# Side-chain changes in a minibinder against a Thorsellia anophelis protein

A site rich in nonpolar side chains poses a problem of fit: a binder must shield them from water without crowding them or leaving nearby polar groups unpaired. Here the site belonged to a YdgH/BhsA/McbA-like domain-containing protein from Thorsellia anophelis. All structures and binding outcomes were computed, not measured.

Target, possibly one domain of the protein: MNFFKIGLVMALTFMFSSVWAAELVEVQNGQRIGSIVESSHNGIEEGLARIAIQADEMGGKSYRITGINDNENGSFNIFAEVYR

Starting 84-residue minibinder: MSEEEKKEFEEFRKELKELVTEELKKLKNVPDEEAFDFIMKIAGKVKKILEENKPLVIKAKEELVSLQAELIKLFFEAYEEKNQ

Here is the predicted structure of the unmutated complex.
């Protein structure tokens, strides 16, 4: 259930791919320029959206979600790598 | 953003959410094995609409984060309702 929800949310995030400079990708497609750790307390959806903004602000052309930890208390830690 | 630009974005947000909501109502008439593809087709329409309105939407980055989260949540809730 958690992995299915995460996969669906990631797929739907592509709706905004033409608006954000950074594109969500499943494999590294460039030089790694940094990483992001986002602590989401209001659901996974907001955390993933905030990562997209952070990747864009870092000057990334793409980013990859490298891990999601469900803290089982209503919060998530989301990890991403950002590529140039 | 000016007051006119804020009003224009809020009207855009309202119309886009209404469009998505109306399209997602059709999901109950879609066979279970086609539901994900149907959802992704709606997401593709949203992507195109955002592309067509990019000058307006890139001026409202904080509101765009909120809109992204809202739309993803709408898709997810409709998918879960169908599979209950």
């Amino acid at each position: 259930m958690n992995f299915f929800k995460i996969g669906l949310v990631m797929a739907l995030t592509f709706m905004f791919s033409s608006v954000w400079a950074a594109e969500l990708v499943e494999v590294q497609n460039g030089q790694r320029i940094g990483s992001i750790v986002e602590s989401s307390h209001n659901g996974i959806e907001e955390g993933l959206a905030r990562i997209a903004i952070q990747a864009d602000e870092m000057g990334g052309k793409s980013y990859r979600i490298t891990g999601i930890n469900d803290n089982e208390n209503g919060s998530f830690n989301i990890f991403a790598e950002v590529y140039r | 953003m000016s007051e006119e630009e804020k009003k224009e974005f809020e009207e855009f947000r309202k119309e886009l959410k209404e469009l998505v909501t109306e399209e997602l109502k059709k999901l109950k008439n879609v066979p279970d094995e086609e539901a994900f593809d149907f959802i992704m087709k709606i997401a593709g329409k949203v992507k195109k609409i955002l592309e067509e309105n990019k000058p307006l939407v890139i001026k409202a980055k904080e509101e765009l984060v909120s809109l992204q989260a809202e739309l993803i949540k709408l898709f997810f809730e409709a998918y879960e309702e169908k599979n209950q």

The binder met the target through helices 2 and 3. Each mutant was made from and compared with the reference, the best design up to that point. Mutations were carried forward only where stated.

## The faces of helices 2 and 3

As a result of p.Val65Phe and p.Leu67Ile, predicted affinity decreased. In helix 3, binder Val65 had rested against target Trp20, Ala49 and Ile53, while binder Leu67 only grazed target Phe16. The mutant could not be placed reliably. The phenyl ring may have crowded its neighbours, but neither mutation was tested alone.

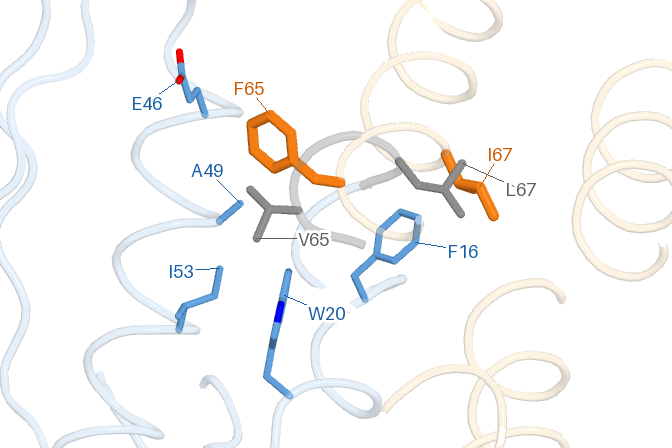
Mutations p.Val65Phe and p.Leu67Ile (old side chains gray, new orange) with target Phe16, Trp20, Ala49 and Ile53 (blue). The close-ups each come from a single predicted structure, whose polar contacts are dashed; the discussion ignores those that don't recur across predictions.

With p.Ala43Phe and p.Phe75Tyr in place, the binder was expected to bind less well. Binder Ala43 had touched target Phe14 and Met15, and binder Phe75 had met target Leu12 and Met15. The new arrangement was uncertain; either the added bulk or the added hydroxyl could have disturbed this nonpolar patch.

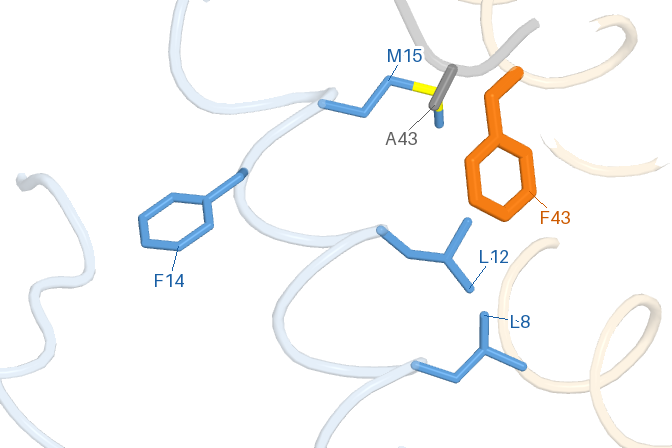
Mutation p.Ala43Phe with target Leu8, Leu12, Phe14 and Met15.

Mutation p.Val65Lys counted as a setback for predicted binding. No dependable complex emerged, plausibly because a charge beside target Trp20, Ala49 and Ile53 would be costly to remove from water.

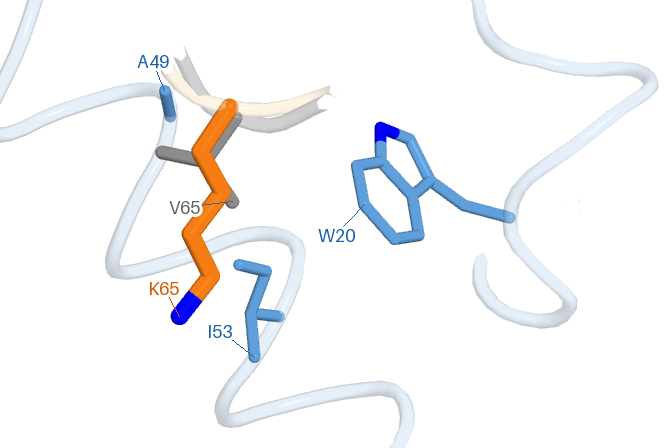
Mutation p.Val65Lys, overlaid on the reference pose, with target Trp20, Ala49 and Ile53.

Judged against the reference, the mutant carrying p.Leu71Tyr and p.Phe75Pro had a looser modelled hold. Binder Leu71 had covered target Phe16, and binder Phe75 target Leu12 and Met15; the new contacts were unresolved. Proline lacks a backbone NH and may have distorted helix 3, although the tyrosine could also have contributed.

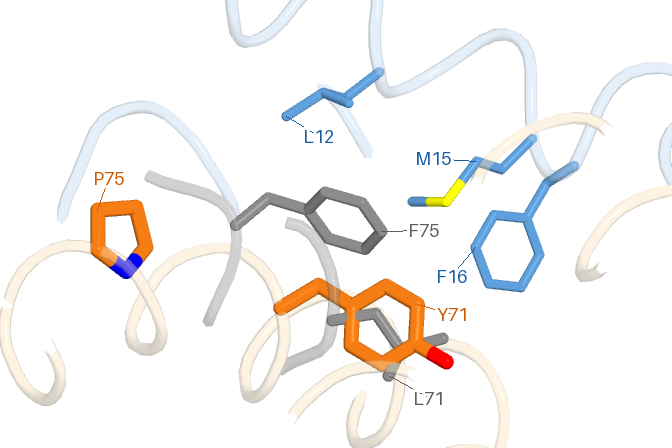
Mutations p.Leu71Tyr and p.Phe75Pro, overlaid on the reference pose, with target Leu12, Met15 and Phe16.

The p.Ile39Arg mutant gave a predicted affinity loss. Binder Ile39, in helix 2, had only brushed target Leu12, and the mutant's placement was doubtful. So light a contact explained little, though a long, charged side chain may have suited the nonpolar surroundings poorly.

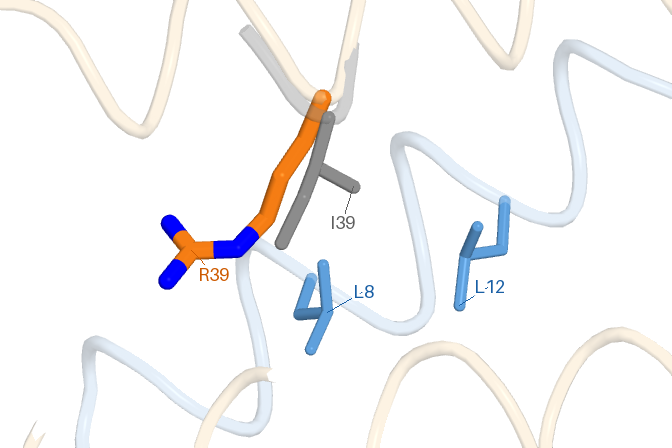
Mutation p.Ile39Arg with target Leu8 and Leu12.

## Helix 2 beside target Val19

Following p.Ile58Lys, predicted affinity held about level, and the reference was unchanged. Both side chains made only glancing contact with target Val19, consistent with a peripheral position where a charge could stay hydrated.

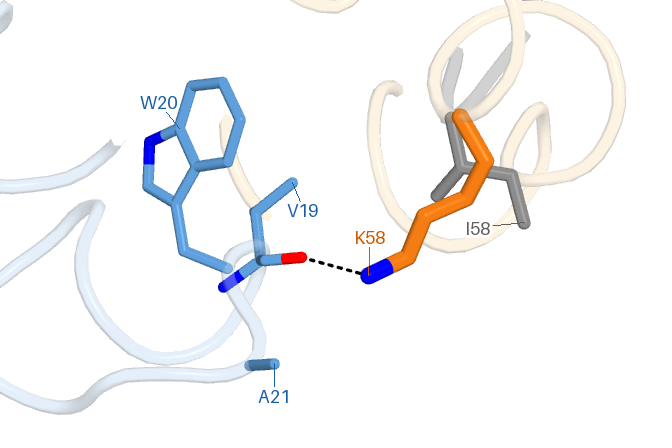
Mutation p.Ile58Lys with target Val19, Trp20 and Ala21.

With p.Glu51Met in place, the binder was expected to bind better and became the reference. Glutamate had lain against target Ser18, whereas methionine met target Val19, a plausible nonpolar match. Binder Phe36, Met40 and Ala43 gained contacts with target Phe4, Met15 and Phe16, respectively. Binder Val46 left target Met15, binder Val57 left target Val19, and binder Lys54 lost its hydrogen bond to the target Ser18 backbone.

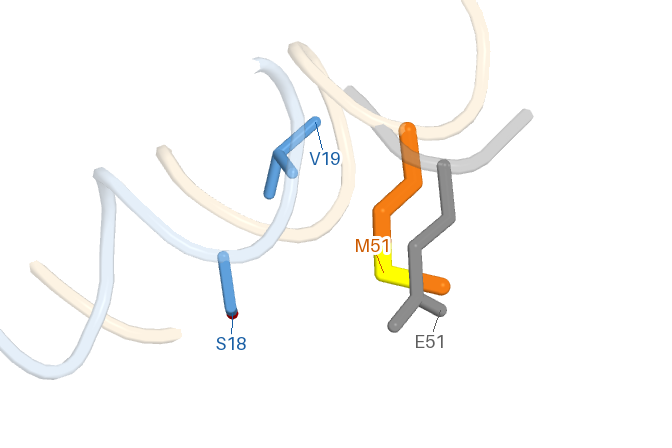
Mutation p.Glu51Met with target Ser18 and Val19.

## Around target Phe16 and Trp20

Together, p.Ala43Gly and p.Ile72Ala were unfavorable for predicted binding. Binder Ala43 had contacted target Met15 and Phe16, while binder Ile72 sat among target Val9, Leu12, Phe16 and Glu45. No reliable geometry resulted. Both mutations removed nonpolar surface, and glycine may also have loosened helix 2.

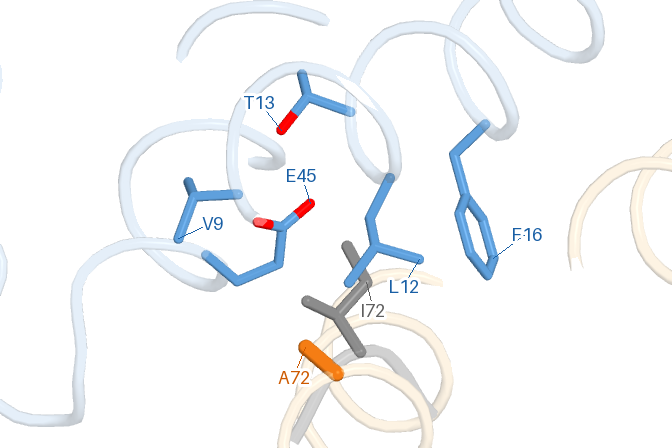
Mutation p.Ile72Ala with target Val9, Leu12, Phe16 and Glu45.

Relative to the reference, p.Val65Ala loosened the modelled hold. Valine had reached target Trp20, Ala49, Arg50 and Ile53, and alanine's contacts could not be assigned. In this background, the interface may have depended on that extra reach.

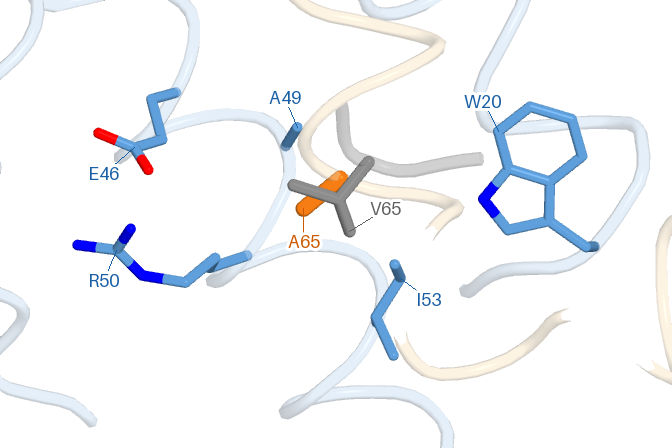
Mutation p.Val65Ala with target Trp20, Ala49, Arg50 and Ile53.

The p.Gln68Val mutant showed a predicted affinity loss. Binder Gln68 had leaned on target Phe16 and Trp20 and hydrogen-bonded to the latter. The mutant's orientation was uncertain, but valine's shorter side chain cannot form that bond, a likely cost.

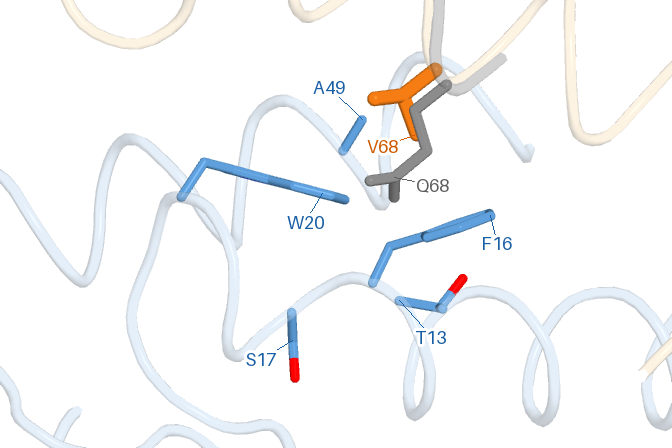
Mutation p.Gln68Val with target Thr13, Phe16, Trp20 and Ala49.

As a result of p.Lys47Leu and p.Ile72His, predicted affinity fell sharply. Binder Lys47 had lain along target Met15, Phe16 and Val19, and binder Ile72 had occupied the patch around target Val9 and Leu12. No convincing complex remained. A polar ring may have fitted that patch badly, but its effect was inseparable from losing the lysine.

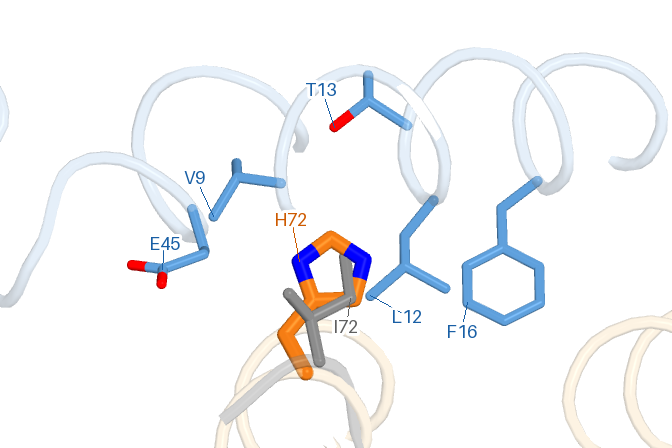
Mutation p.Ile72His with target Val9, Leu12, Phe16 and Glu45.

With p.Val57Met in place, better binding was predicted, and the mutation was kept. Valine had contacted target Trp20, yet methionine only skimmed target Val19, so the benefit may have been indirect. Binder Lys47 gained a hydrogen bond to target Ser18, and binder Gln68 and Tyr79 met target Ala49 and Leu8. Binder Phe36, Ala43 and Lys47 released target Phe4, Phe16 and Val19, respectively.

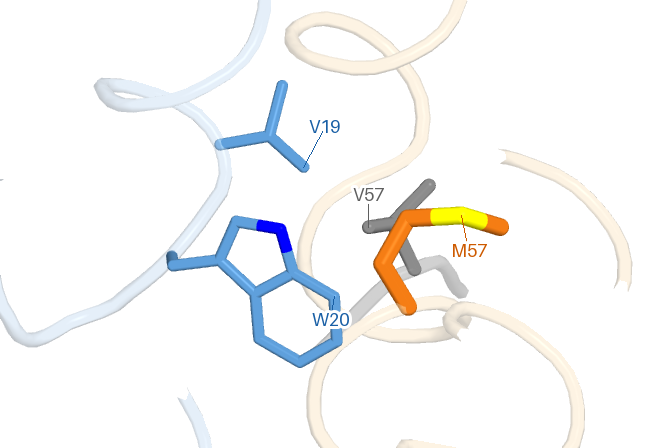
Mutation p.Val57Met with target Val19 and Trp20.

On this reference, p.Ile58Lys counted against predicted binding. Neither side chain touched the target consistently, so contacts did not explain why a previously neutral mutation now carried a cost.

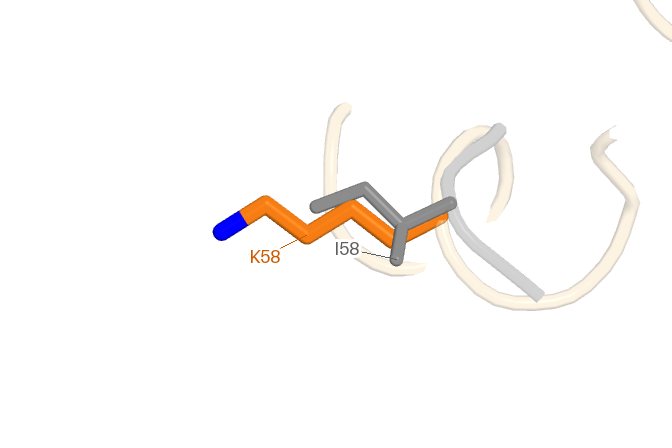
Mutation p.Ile58Lys, with no target residue near enough to draw.

Judged against the reference, the p.Ile72Met mutant had a far looser modelled hold. Isoleucine's contacts with target Val9, Leu12, Phe16 and Glu45 gave way to an ill-defined complex. Because methionine is also nonpolar, this single mutation suggested that isoleucine's compact, branched shape mattered, consistent with the paired mutants containing alanine or histidine there.

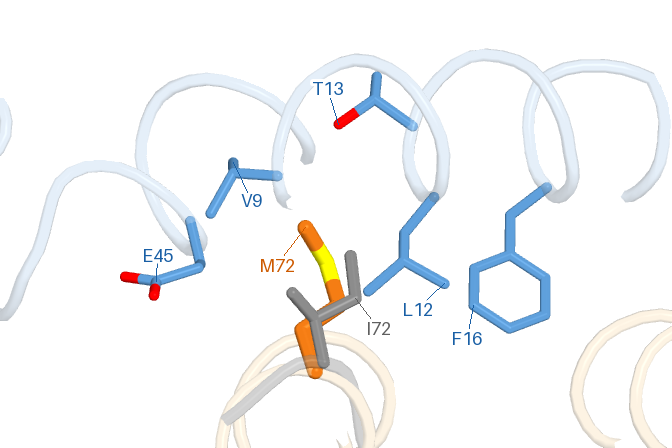
Mutation p.Ile72Met with target Val9, Leu12, Phe16 and Glu45.

## Helix 1 and the contact helices

The mutant combining p.Phe12Leu and p.Leu19Met gave a large predicted affinity gain and became the reference. Neither helix 1 position contacted the target steadily, before or after. Binder Met51 gained contact with target Ser18, and binder Lys54 recovered its bond to that residue's backbone. Binder Lys47 lost its bond to target Ser18, and binder Gln68 left target Ala49. Repacking within the binder was a possible cause, attributable to neither mutation alone.

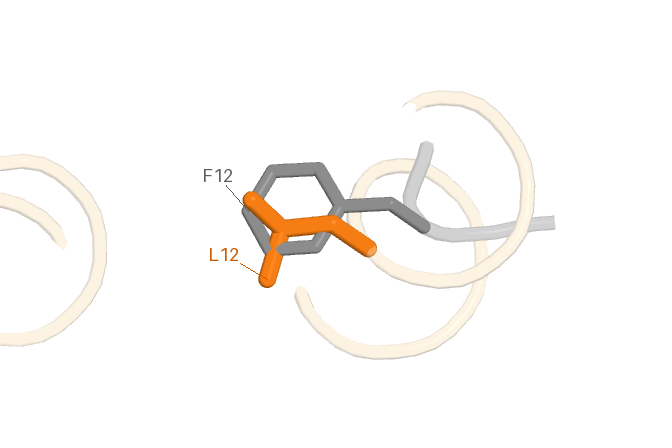
Mutation p.Phe12Leu, with no target residue close enough to show.

When p.Val65Ala was introduced into this background, predicted affinity increased, and the mutation was retained. Alanine kept valine's contacts with target Trp20, Ala49 and Ile53 but not Glu46 or Arg50. Binder Ile58 and Leu64 reached target Ala21 and Val19, while binder Lys73 lost a hydrogen bond to the target Asn42 backbone. Given alanine's earlier loss, the intervening mutations may have reseated helix 3 so that a smaller residue fitted.

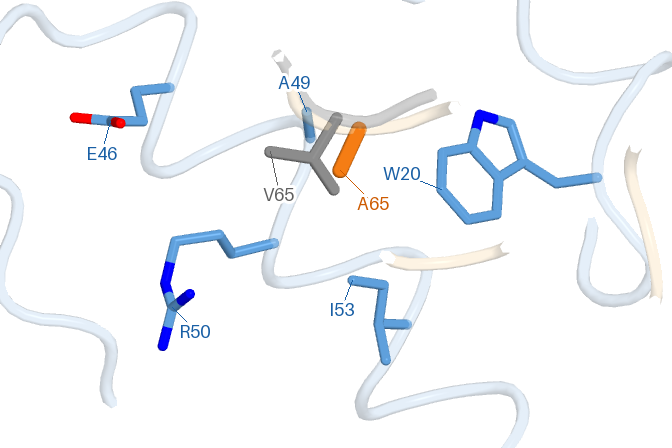
Mutation p.Val65Ala with target Trp20, Glu46, Ala49, Arg50 and Ile53.

With p.Lys47Phe and p.Lys73Gln in place, much weaker binding was expected. Binder Lys47 had contacted target Met15 and Phe16, and binder Lys73 target Glu45; their replacements could not be located with confidence. A rigid ring may have crowded the first site, or glutamine may have removed a charge attraction at the second.

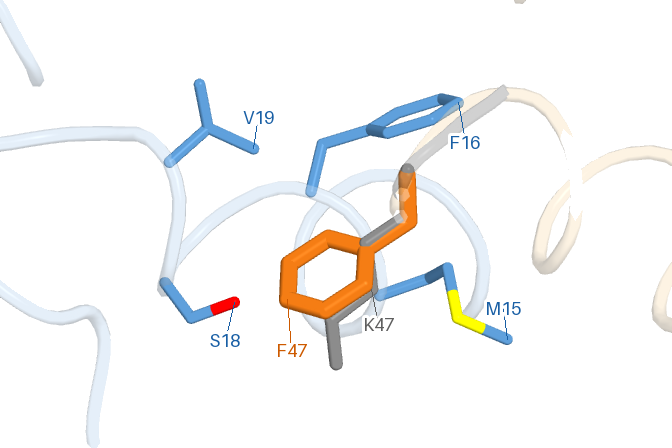
Mutation p.Lys47Phe, overlaid on the reference pose, with target Met15, Phe16, Ser18 and Val19.

The pair p.Lys54Arg and p.Phe76Val was favorable for predicted binding and was carried forward. Binder Lys54 had hydrogen-bonded to the target backbone at Ser18; arginine also bonded to it at Val19 and Trp20, while still resting on target Val19. Binder Val76 preserved phenylalanine's contacts with target Lys5 and Leu8. Binder Lys73 regained its bond to target Asn42, while binder Met51 and Leu64 left target Ser18 and Val19. Arginine's additional donors offered a plausible explanation, although its contribution was not isolated.

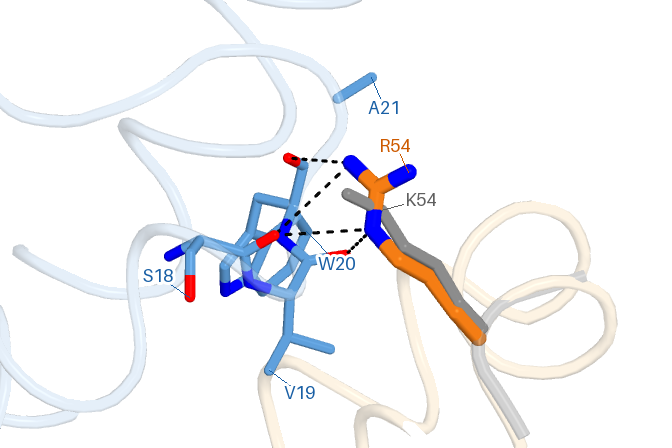
Mutation p.Lys54Arg with target Ser18, Val19, Trp20 and Ala21.

## The whole interface

The best design combined p.Phe12Leu, p.Leu19Met, p.Glu51Met, p.Lys54Arg, p.Val57Met, p.Val65Ala and p.Phe76Val, and was predicted to bind far better than the start.

Final sequence: MSEEEKKEFEELRKELKEMVTEELKKLKNVPDEEAFDFIMKIAGKVKKILMENRPLMIKAKEELASLQAELIKLFVEAYEEKNQ

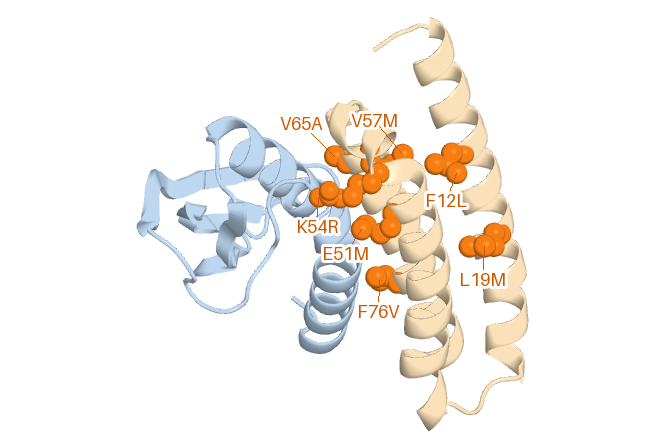
The final complex, with the target pale blue, the binder pale orange and the mutated side chains as orange spheres.

The predictions favored a closely fitted nonpolar face along the target helix from Leu8 to Val19. Binder Phe36, Met40, Ala43, Val46, Leu50 and Met51 supplied it from helix 2, with the flexible chain of Lys47. Helix 3 contributed branched Ile72, Val76 and aromatic Phe75 and Tyr79. Binder position 65 favored a small nonpolar residue, valine or alanine depending on the background.

Around this face, the favored design paired polar groups: binder Arg54 with the target backbone from Ser18 to Trp20, binder Gln68 with target Trp20, and binder Lys73 with the target Asn42 backbone. Binder Lys61 and Glu62, neither tested by mutation, formed salt bridges with target Asp56 and Arg50.

The predictions disfavored positive charge at binder positions 39 and 65, and in one background 58, as well as valine at 68 and methionine at 72. Paired mutants argued less directly against replacing binder Ala43, Lys47 or Phe75. Changes away from direct contact also mattered, so each preference was best read within the sequence in which it arose.